Variants of an antibody Fv against a GntR family regulator

The target is a GntR family transcriptional regulator from Amycolatopsis: MASLNPDDPRAPFLQVAGGLRAAILSGEYAPGAQLPTYQELADSWGVAVNTAKSAVAHLREEGLVVIRHGKGSFVRTQPAEGDSAIRPEASGDERVWQAIAEIRKRLGEIERKLGEN

The starting heavy and light chains, each numbered sequentially, are: VH: EVQLVESGGGLVQPGGSLRLSCAASGFNIEYREMNWVRQAPGKGLEWVGEIEHIYNNYTTHYAESVKGRFTISRDDSKNSLYLQMNSLKTEDTAVYYCARLPPLFPAKGQPYTGGEPWGQGTTVTVSS VL: DIVMTQTPLSLSVTPGQPASISCKSSQSLQFSKRFTRLNWVLQKPGQSPQRLIYEASKRFSGVPDRFSGSGSGTDFTLKISRVEAEDVGVYYCMQSLKLPTFGQGTKLEIK

Structure prediction before any mutation:
Amino acid sequence: MASLNPDDPRAPFLQVAGGLRAAILSGEYAPGAQLPTYQELADSWGVAVNTAKSAVAHLREEGLVVIRHGKGSFVRTQPAEGDSAIRPEASGDERVWQAIAEIRKRLGEIERKLGEN
Amino acid sequence: EVQLVESGGGLVQPGGSLRLSCAASGFNIEYREMNWVRQAPGKGLEWVGEIEHIYNNYTTHYAESVKGRFTISRDDSKNSLYLQMNSLKTEDTAVYYCARLPPLFPAKGQPYTGGEPWGQGTTVTVSS
Amino acid sequence: DIVMTQTPLSLSVTPGQPASISCKSSQSLQFSKRFTRLNWVLQKPGQSPQRLIYEASKRFSGVPDRFSGSGSGTDFTLKISRVEAEDVGVYYCMQSLKLPTFGQGTKLEIK
Repeated sequence: MASLNPDDPRAPFLQVAGGLRAAILSGEYAPGAQLPTYQELADSWGVAVNTAKSAVAHLREEGLVVIRHGKGSFVRTQPAEGDSAIRPEASGDERVWQAIAEIRKRLGEIERKLGEN
Repeated sequence: EVQLVESGGGLVQPGGSLRLSCAASGFNIEYREMNWVRQAPGKGLEWVGEIEHIYNNYTTHYAESVKGRFTISRDDSKNSLYLQMNSLKTEDTAVYYCARLPPLFPAKGQPYTGGEPWGQGTTVTVSS
Repeated sequence: DIVMTQTPLSLSVTPGQPASISCKSSQSLQFSKRFTRLNWVLQKPGQSPQRLIYEASKRFSGVPDRFSGSGSGTDFTLKISRVEAEDVGVYYCMQSLKLPTFGQGTKLEIK
């Protein structure tokens, strides 16, 4: 179950985010569902509360989570199309693959316009 | 609906090897940790190991009784889970199930309705 | 590893009477005030295991309300208010706080 993997070179907050991302994408947390609190995440993964906060913030940056003031963190009810693929803290390899995905998207738009003419 | 089907069981001599497969349908294993559980004849359930999803780098964990001899792998493109068993012992004789076990955090305010499917099992017999 | 101990290991019950199964863990299964990582599984004769209870007390969809779970910390109980013939089988508790482990099982039979 949830635990940090010492052989995983990613920072702890990315490992926590990975587990939560999988739970969201699998439907264990449906759209609109409330995520665990920062303290619950910290206790589960054996990390500091600030690490859990960073993990949720990362998911918010990915467009999977929204914060509702005074109520907590929730799975987004409508995915942010196009924006969910952008990761400001992505590694070099991930940045290359994100760029490739963006280029393919733009090529598809150009090809569609050329077919109209 | 959600289904898991194991295959690859059989009779093998001590010291031998066997590879089990588990085909999933009705859900995408890509996002889920997957488990192997076994049951020796007339005995209880024993957890064998787990493999996490790609978002946690396919990290694996094993029960002490099989560590170093068994390897769990997955092929998300085929929606399939595998168990490679080496250096088999008579104590490894069991029905082997693949399973999706309960998540760590059921969502607040929503009933957990996702199945914890267990396959029907495949029988491994290790006998001289 | 977290050791799970079930009592009794075997139970014979007259139809319509209650049944109670105890499960004790070697360490607390409280993940937080809200979450208790204890589950109950039933294996009917000749069948694969099937889910009953998660989070110590919550029934899975389709599980009759005569099944109830309770407990916290290290001590847990599964109760069946009125045993029916279809309830025969082996009941296992399982913890999901750490690497999963099962109790020894409790075989329920009808007198």

Every structure here, and every gain, loss or lack of change, is computed rather than measured.

The first step combines heavy p.Gln110Leu with light p.Lys98Ile. The glutamine has no lasting contact with the target, and the lysine only grazes target Met1. Predicted affinity decreases sharply. The variant cannot be placed reliably on the target, so contacts offer no explanation. The starting design remains the reference, the best design so far, on which each new step is built and judged.

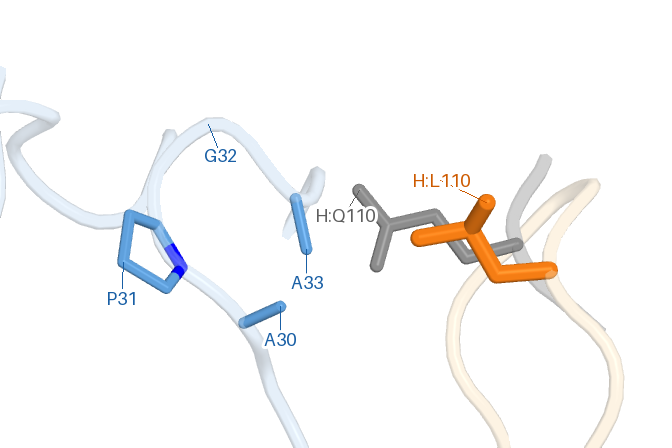
Heavy p.Gln110Leu is laid onto the earlier pose near target Ala30 to Ala33, with the old side chain gray, the new one orange and target residues blue. Dashes in these pictures mark polar contacts in a single prediction; the description keeps to bonds found in a majority of the models.

Step 2 makes the swap heavy p.Pro102His in CDR-H3, where the proline has no regular partner on the target. The result is a predicted gain, and the variant becomes the reference. The pose shifts, and the histidine lies against target Glu28 and hydrogen-bonds to it. Proline has no donor to offer a carboxylate, which probably accounts for the difference.

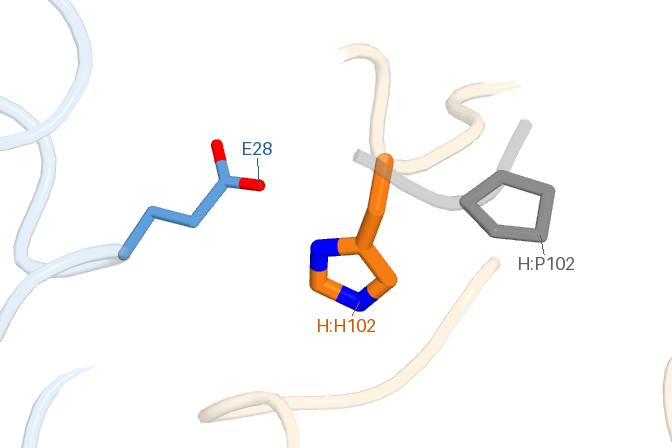
Heavy p.Pro102His appears beside target Glu28, with the old binder laid onto the new pose.

Step 3 pairs heavy p.Tyr31Asn with heavy p.Asn56Ile. The tyrosine rests on target Leu25 and Ser26, while heavy Asn56 hydrogen-bonds to the backbone of target Gly19. Predicted affinity decreases, and neither swap is kept. In a shifted pose, heavy Asn31 meets target Ala22 and Ser26, and the isoleucine meets target Gln15 and Trp45. Losing the aromatic surface, the hydrogen bond or both could be responsible.

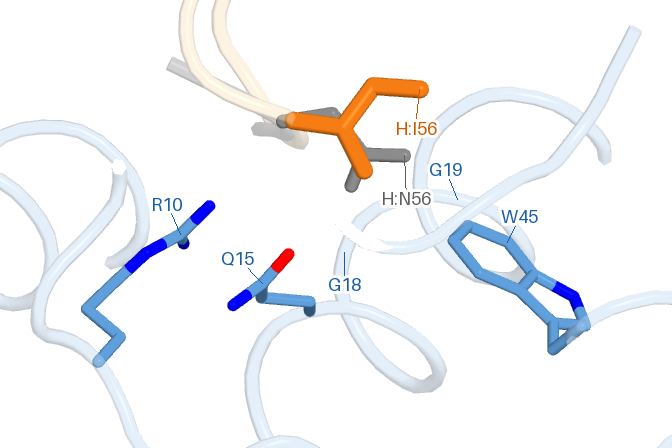
Heavy p.Asn56Ile is shown with target Gln15, Gly19 and Trp45.

Step 4 joins heavy p.Pro103Ile to light p.Lys98Ile. The proline brushes target Met1, Ala2 and Glu28, and the lysine just reaches that methionine. Predicted affinity increases, and both swaps enter the reference. Neither isoleucine makes substantial contact, but the pose moves, and heavy Asn56 gains hydrogen bonds to target Arg10 and the backbone of target Gln15. The benefit may be indirect and cannot be assigned to either swap. The tolerance of light Ile98 here does cast suspicion on heavy Leu110 in step 1.

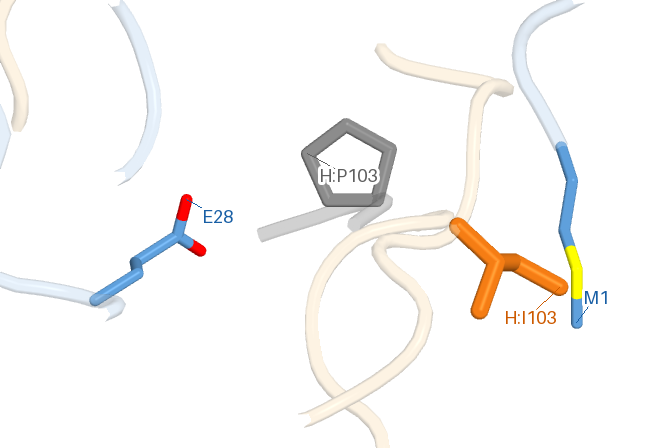
Heavy p.Pro103Ile is drawn near target Met1 and Glu28.

In step 5, heavy p.Lys108Glu reverses a charge in CDR-H3. The lysine lies along target Gln34 and Pro36, shares a backbone hydrogen bond with that glutamine, and forms a salt bridge with target Glu40. A large predicted loss follows, so the lysine stays. No dependable pose emerges, but repulsion between the new carboxylate and target Glu40 is a plausible cause.

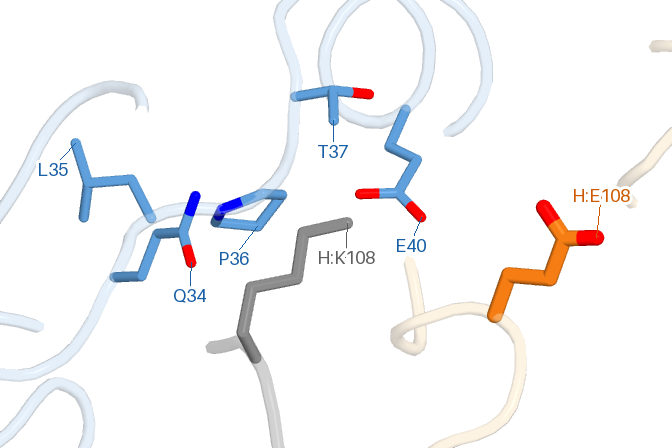
Heavy p.Lys108Glu is laid onto the earlier pose beside target Gln34, Pro36 and Glu40.

Step 6 introduces light p.Phe31Ile in CDR-L1, where the ring contacts target Ser3, Trp45 and Gly46. Predicted affinity increases, and the swap is carried forward. Isoleucine retains the contacts with target Trp45 and Gly46 and adds none. A smaller hydrophobic group may fit more easily, although the contacts alone do not explain the result.

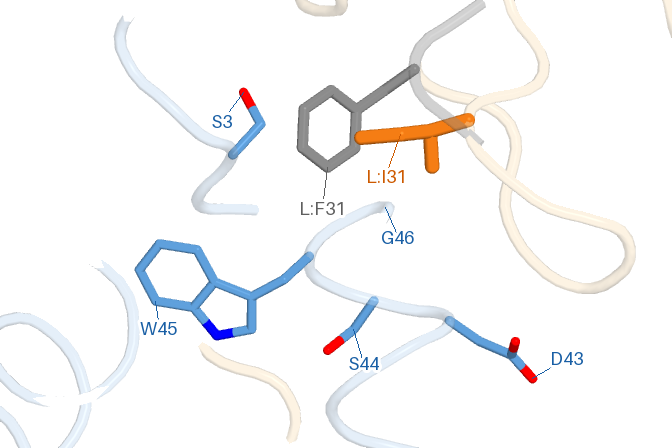
Light p.Phe31Ile is shown among target Ser3, Trp45 and Gly46.

Step 7 combines heavy p.Arg32Ala in CDR-H1 with heavy p.Tyr55Ile in CDR-H2. The arginine forms a salt bridge with target Glu28, and the tyrosine covers a helical patch made of target Gly18, Arg21, Ala22 and Leu25. The predicted loss is large, and the reference stands. The variant has no reliable pose. Isoleucine may be unable to cover the helix as a broad ring does, but the missing salt bridge could also matter.

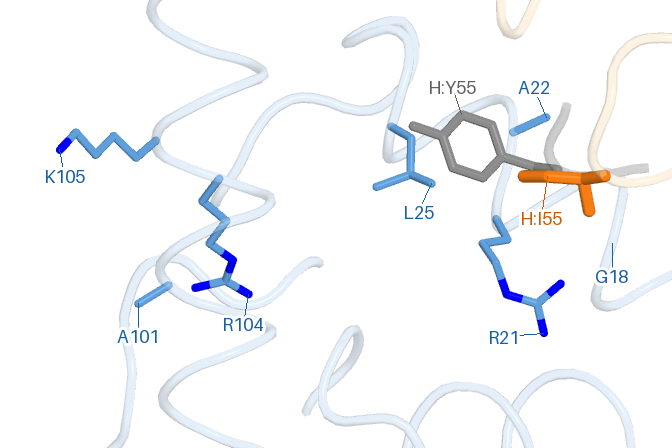
Heavy p.Tyr55Ile faces target Gly18, Arg21, Ala22 and Leu25.

Step 8 applies heavy p.Ile103Tyr to a residue that now leans on target Met1. Predicted affinity is about the same, and the swap is not adopted. Tyrosine touches the same methionine, while a shift in pose trades contacts elsewhere. The site appears to have room for a ring without rewarding it.

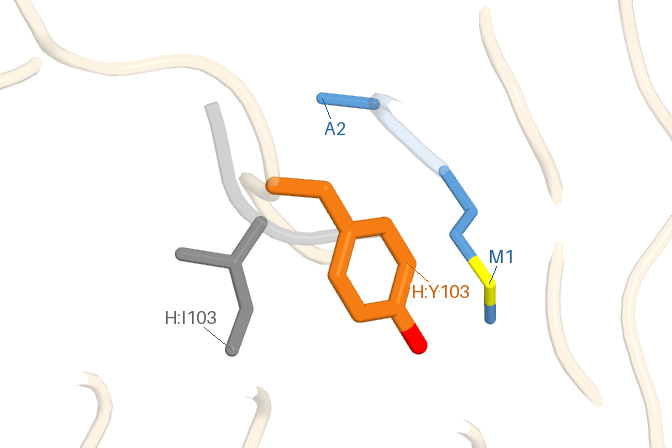
Heavy p.Ile103Tyr is drawn with target Met1 and Ala2.

Step 9 brings together heavy p.Tyr58Ser and light p.Ser32Arg. The tyrosine makes no persistent target contact, whereas light Ser32 touches target Asp43 and hydrogen-bonds to its backbone. Predicted affinity decreases greatly, and both swaps are dropped. The arginine forms a salt bridge with target Asp43 and bonds to the backbone at target Ala42 and Val47, but the pose moves and heavy Asn56 loses its hold on target Gln15 and Gly18. The new bonds may come at the expense of CDR-H2, or the tyrosine may have supported that loop.

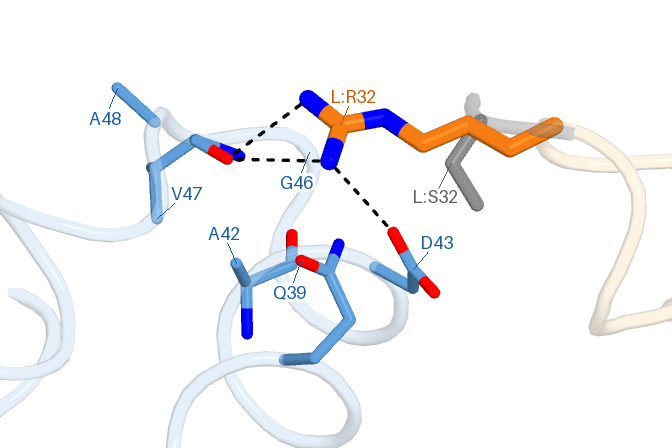
Light p.Ser32Arg appears with target Ala42, Asp43 and Val47.

Step 10 pairs heavy p.Ile103Trp with light p.Phe35Asn. Both old residues touch target Met1, and the phenylalanine also meets target Asp43 and Ser44. The predicted effect is neutral, leaving the reference as it is. In a shifted pose, tryptophan keeps the methionine contact and asparagine hydrogen-bonds to target Asp43. That bond may offset the lost packing, though the two swaps could also mask each other.

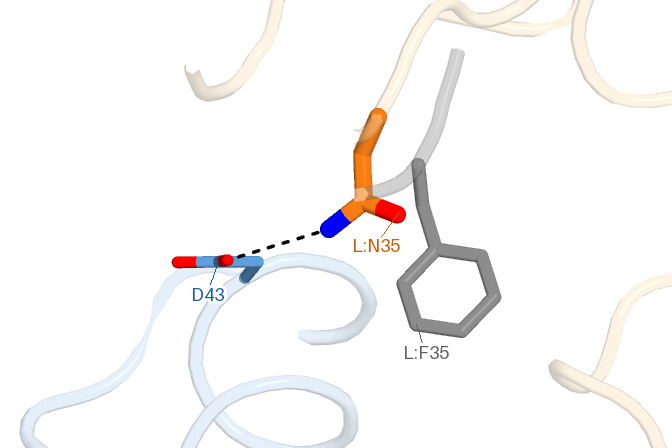
Light p.Phe35Asn is shown by target Asp43, with the old binder laid onto the new pose.

Step 11 adds acidic groups through heavy p.Asn57Asp and light p.Phe35Glu. The asparagine sits against target Arg10, and the phenylalanine against target Met1, Asp43 and Ser44. The pair gives a predicted loss and is set aside. Aspartate gains a salt bridge with target Arg10, while glutamate touches only target Asp43. Placing like charges together and removing a ring may outweigh the new bridge.

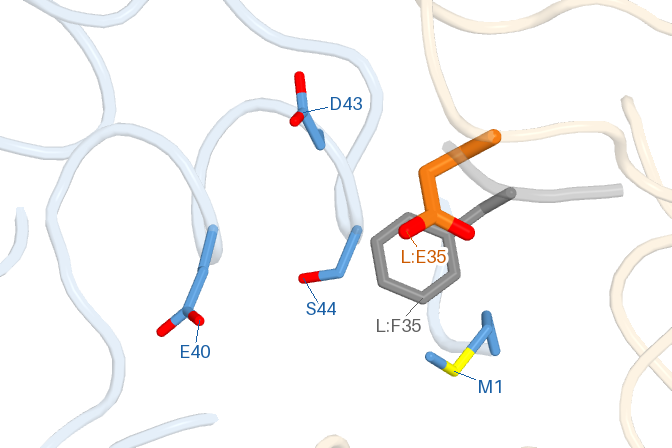
Light p.Phe35Glu is drawn among target Met1, Glu40, Asp43 and Ser44.

Step 12 combines heavy p.Ile103Tyr with heavy p.Phe105Leu. Both old side chains contact target Met1. The phenylalanine also lies against target Pro36, Glu40 and Ser44, and its backbone hydrogen-bonds to target Tyr29. Predicted affinity increases, making this variant the reference. Leucine keeps all of those partners except the methionine, which in the shifted pose is met by heavy Tyr103, Trp47 and Glu50. Because the tyrosine alone is neutral in step 8, the leucine probably supplies the gain, at least in this pairing, perhaps by leaving the methionine room to settle.

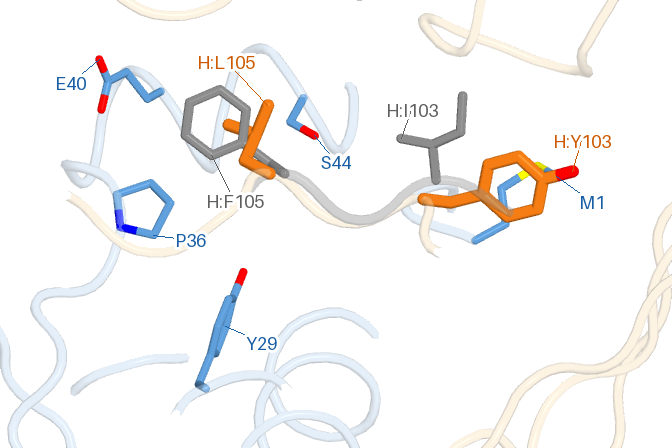
Heavy p.Phe105Leu and p.Ile103Tyr are shown with target Met1, Tyr29, Pro36, Glu40 and Ser44.

In step 13, heavy p.Thr59Leu replaces a CDR-H2 residue that rests on target Asn5 and Asp8. Predicted affinity holds roughly level, and threonine is retained. Leucine keeps both partners and also reaches target Asp7. This polar loop probably offers little reward for extra hydrocarbon.

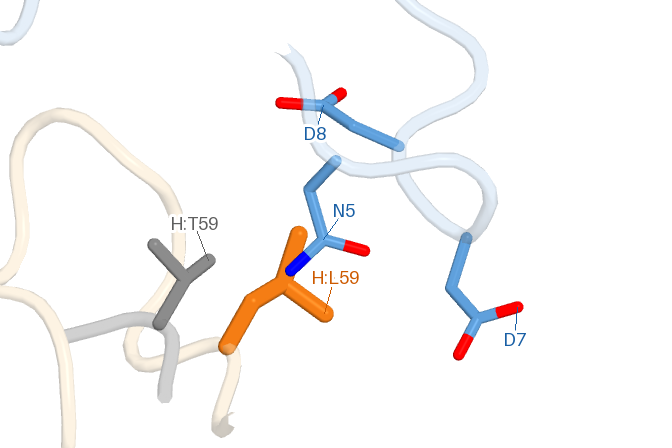
Heavy p.Thr59Leu appears beside target Asn5, Asp7 and Asp8.

Step 14 makes the swap heavy p.Leu104Tyr, where the leucine nestles against target Ala2, Tyr29 and Trp45. There is a large predicted loss, and the swap is discarded. Tyrosine lies instead against target Ala22, Ala23 and Glu28, and in the altered pose target Met1 loses its hydrogen bond to heavy Glu33 and its packing with heavy Trp47. The larger, more polar side chain seems not to fit the leucine's hydrophobic niche.

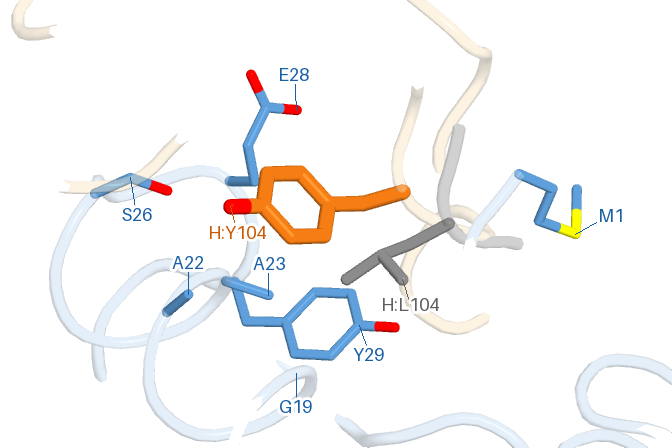
Heavy p.Leu104Tyr is drawn with target Ala22, Ala23, Glu28 and Tyr29.

Step 15 joins light p.Phe35Arg to light p.Leu99Ile. In the current reference, the phenylalanine contacts target Pro36 and Glu40, and the leucine contacts target Met1. Predicted affinity decreases, so neither swap is kept. The pose shifts, arginine touches target Asp43 without a salt bridge, and isoleucine has no stable partner. Heavy Glu33 and Trp47 also lose contacts with the methionine. A looser grip on the target's N-terminus is a possible cause, though either swap could produce it.

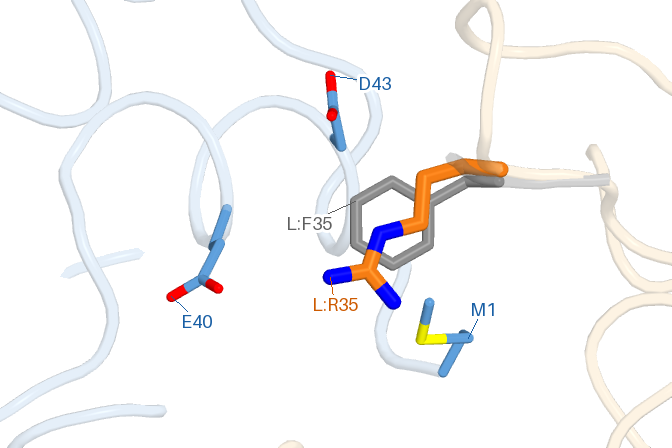
Light p.Phe35Arg is shown near target Met1, Glu40 and Asp43, with the old binder laid onto the new pose.

Step 16 applies heavy p.Arg32Ser to an arginine that now lies against target Ser26 and no longer bridges to target Glu28. Little changes in predicted affinity, and the reference stands. Serine makes no lasting contact, so the arginine's packing appears dispensable. This hints that heavy Tyr55 is the greater sacrifice in step 7, although the arginine has its salt bridge in that earlier reference.

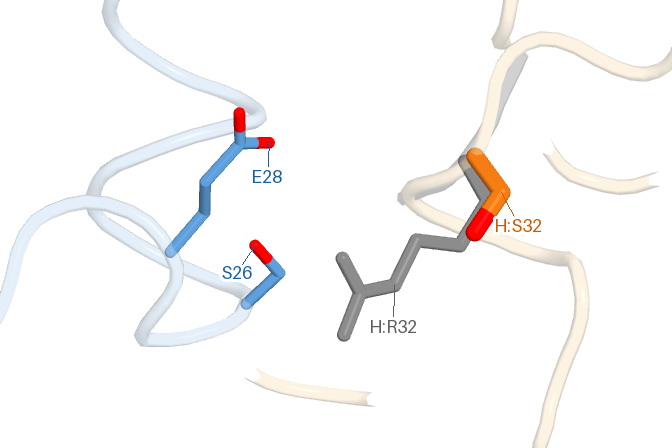
Heavy p.Arg32Ser appears near target Ser26 and Glu28.

Step 17 pairs heavy p.Glu33Ala with heavy p.Lys108Arg. The glutamate touches target Met1 and hydrogen-bonds to its backbone, while the lysine lies along target Gln34, bonded backbone to backbone. Predicted affinity is essentially unchanged, and the pair is not adopted. Alanine scarcely reaches the methionine, but heavy Glu50 picks up a bond to its backbone, which may compensate. Arginine preserves the lysine's contacts and its positive charge.

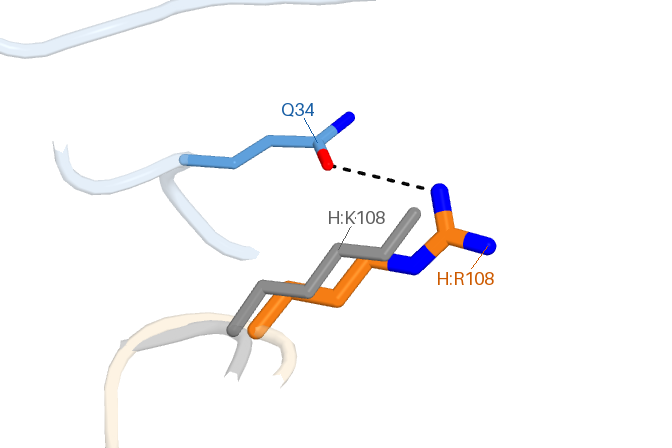
Heavy p.Lys108Arg is drawn beside target Gln34.

The best design is therefore that of step 12, with a large predicted gain over the start. It carries heavy p.Pro102His, p.Pro103Tyr and p.Phe105Leu, together with light p.Phe31Ile and p.Lys98Ile: VH: EVQLVESGGGLVQPGGSLRLSCAASGFNIEYREMNWVRQAPGKGLEWVGEIEHIYNNYTTHYAESVKGRFTISRDDSKNSLYLQMNSLKTEDTAVYYCARLHYLLPAKGQPYTGGEPWGQGTTVTVSS VL: DIVMTQTPLSLSVTPGQPASISCKSSQSLQISKRFTRLNWVLQKPGQSPQRLIYEASKRFSGVPDRFSGSGSGTDFTLKISRVEAEDVGVYYCMQSLILPTFGQGTKLEIK

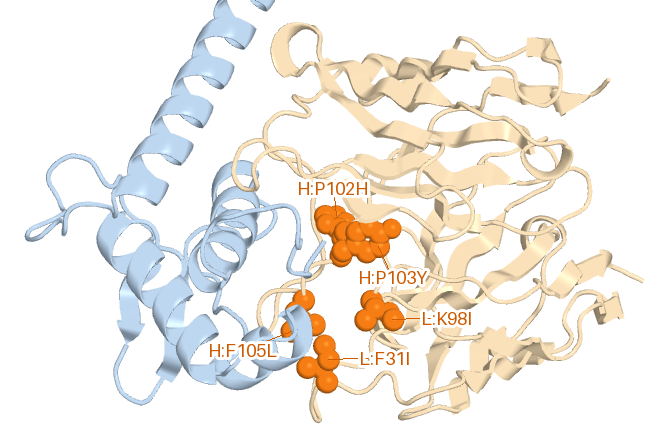
The whole final complex shows the target in pale blue, the binder in pale orange and the side chains that differ from the start as orange spheres.

Against this target, the predictions favor an interface centered on CDR-H3. They prefer histidine at heavy 102 to bond with target Glu28, leucine at heavy 104 against target Tyr29 and Trp45, and leucine at heavy 105 against target Pro36, Glu40 and Ser44. Heavy 103 accepts several bulky side chains beside target Met1, which heavy Trp47 and light Leu99 also help to enclose. Heavy 108 appears to want a positive charge.

Around that center, the predictions favor isoleucine over phenylalanine at light 31. With less certainty, because the evidence comes from paired swaps, they favor keeping aromatic rings at heavy 31 and 55 over the helix bearing target Leu25, a hydrogen-bonding asparagine at heavy 56, and a small polar residue at light 32. They argue against glutamate at heavy 108, tyrosine at heavy 104 and, tentatively, either charge at light 35. Heavy Tyr58 and Gln110 are also safer left alone, since each is replaced in a variant with a large predicted loss despite having no persistent target contact.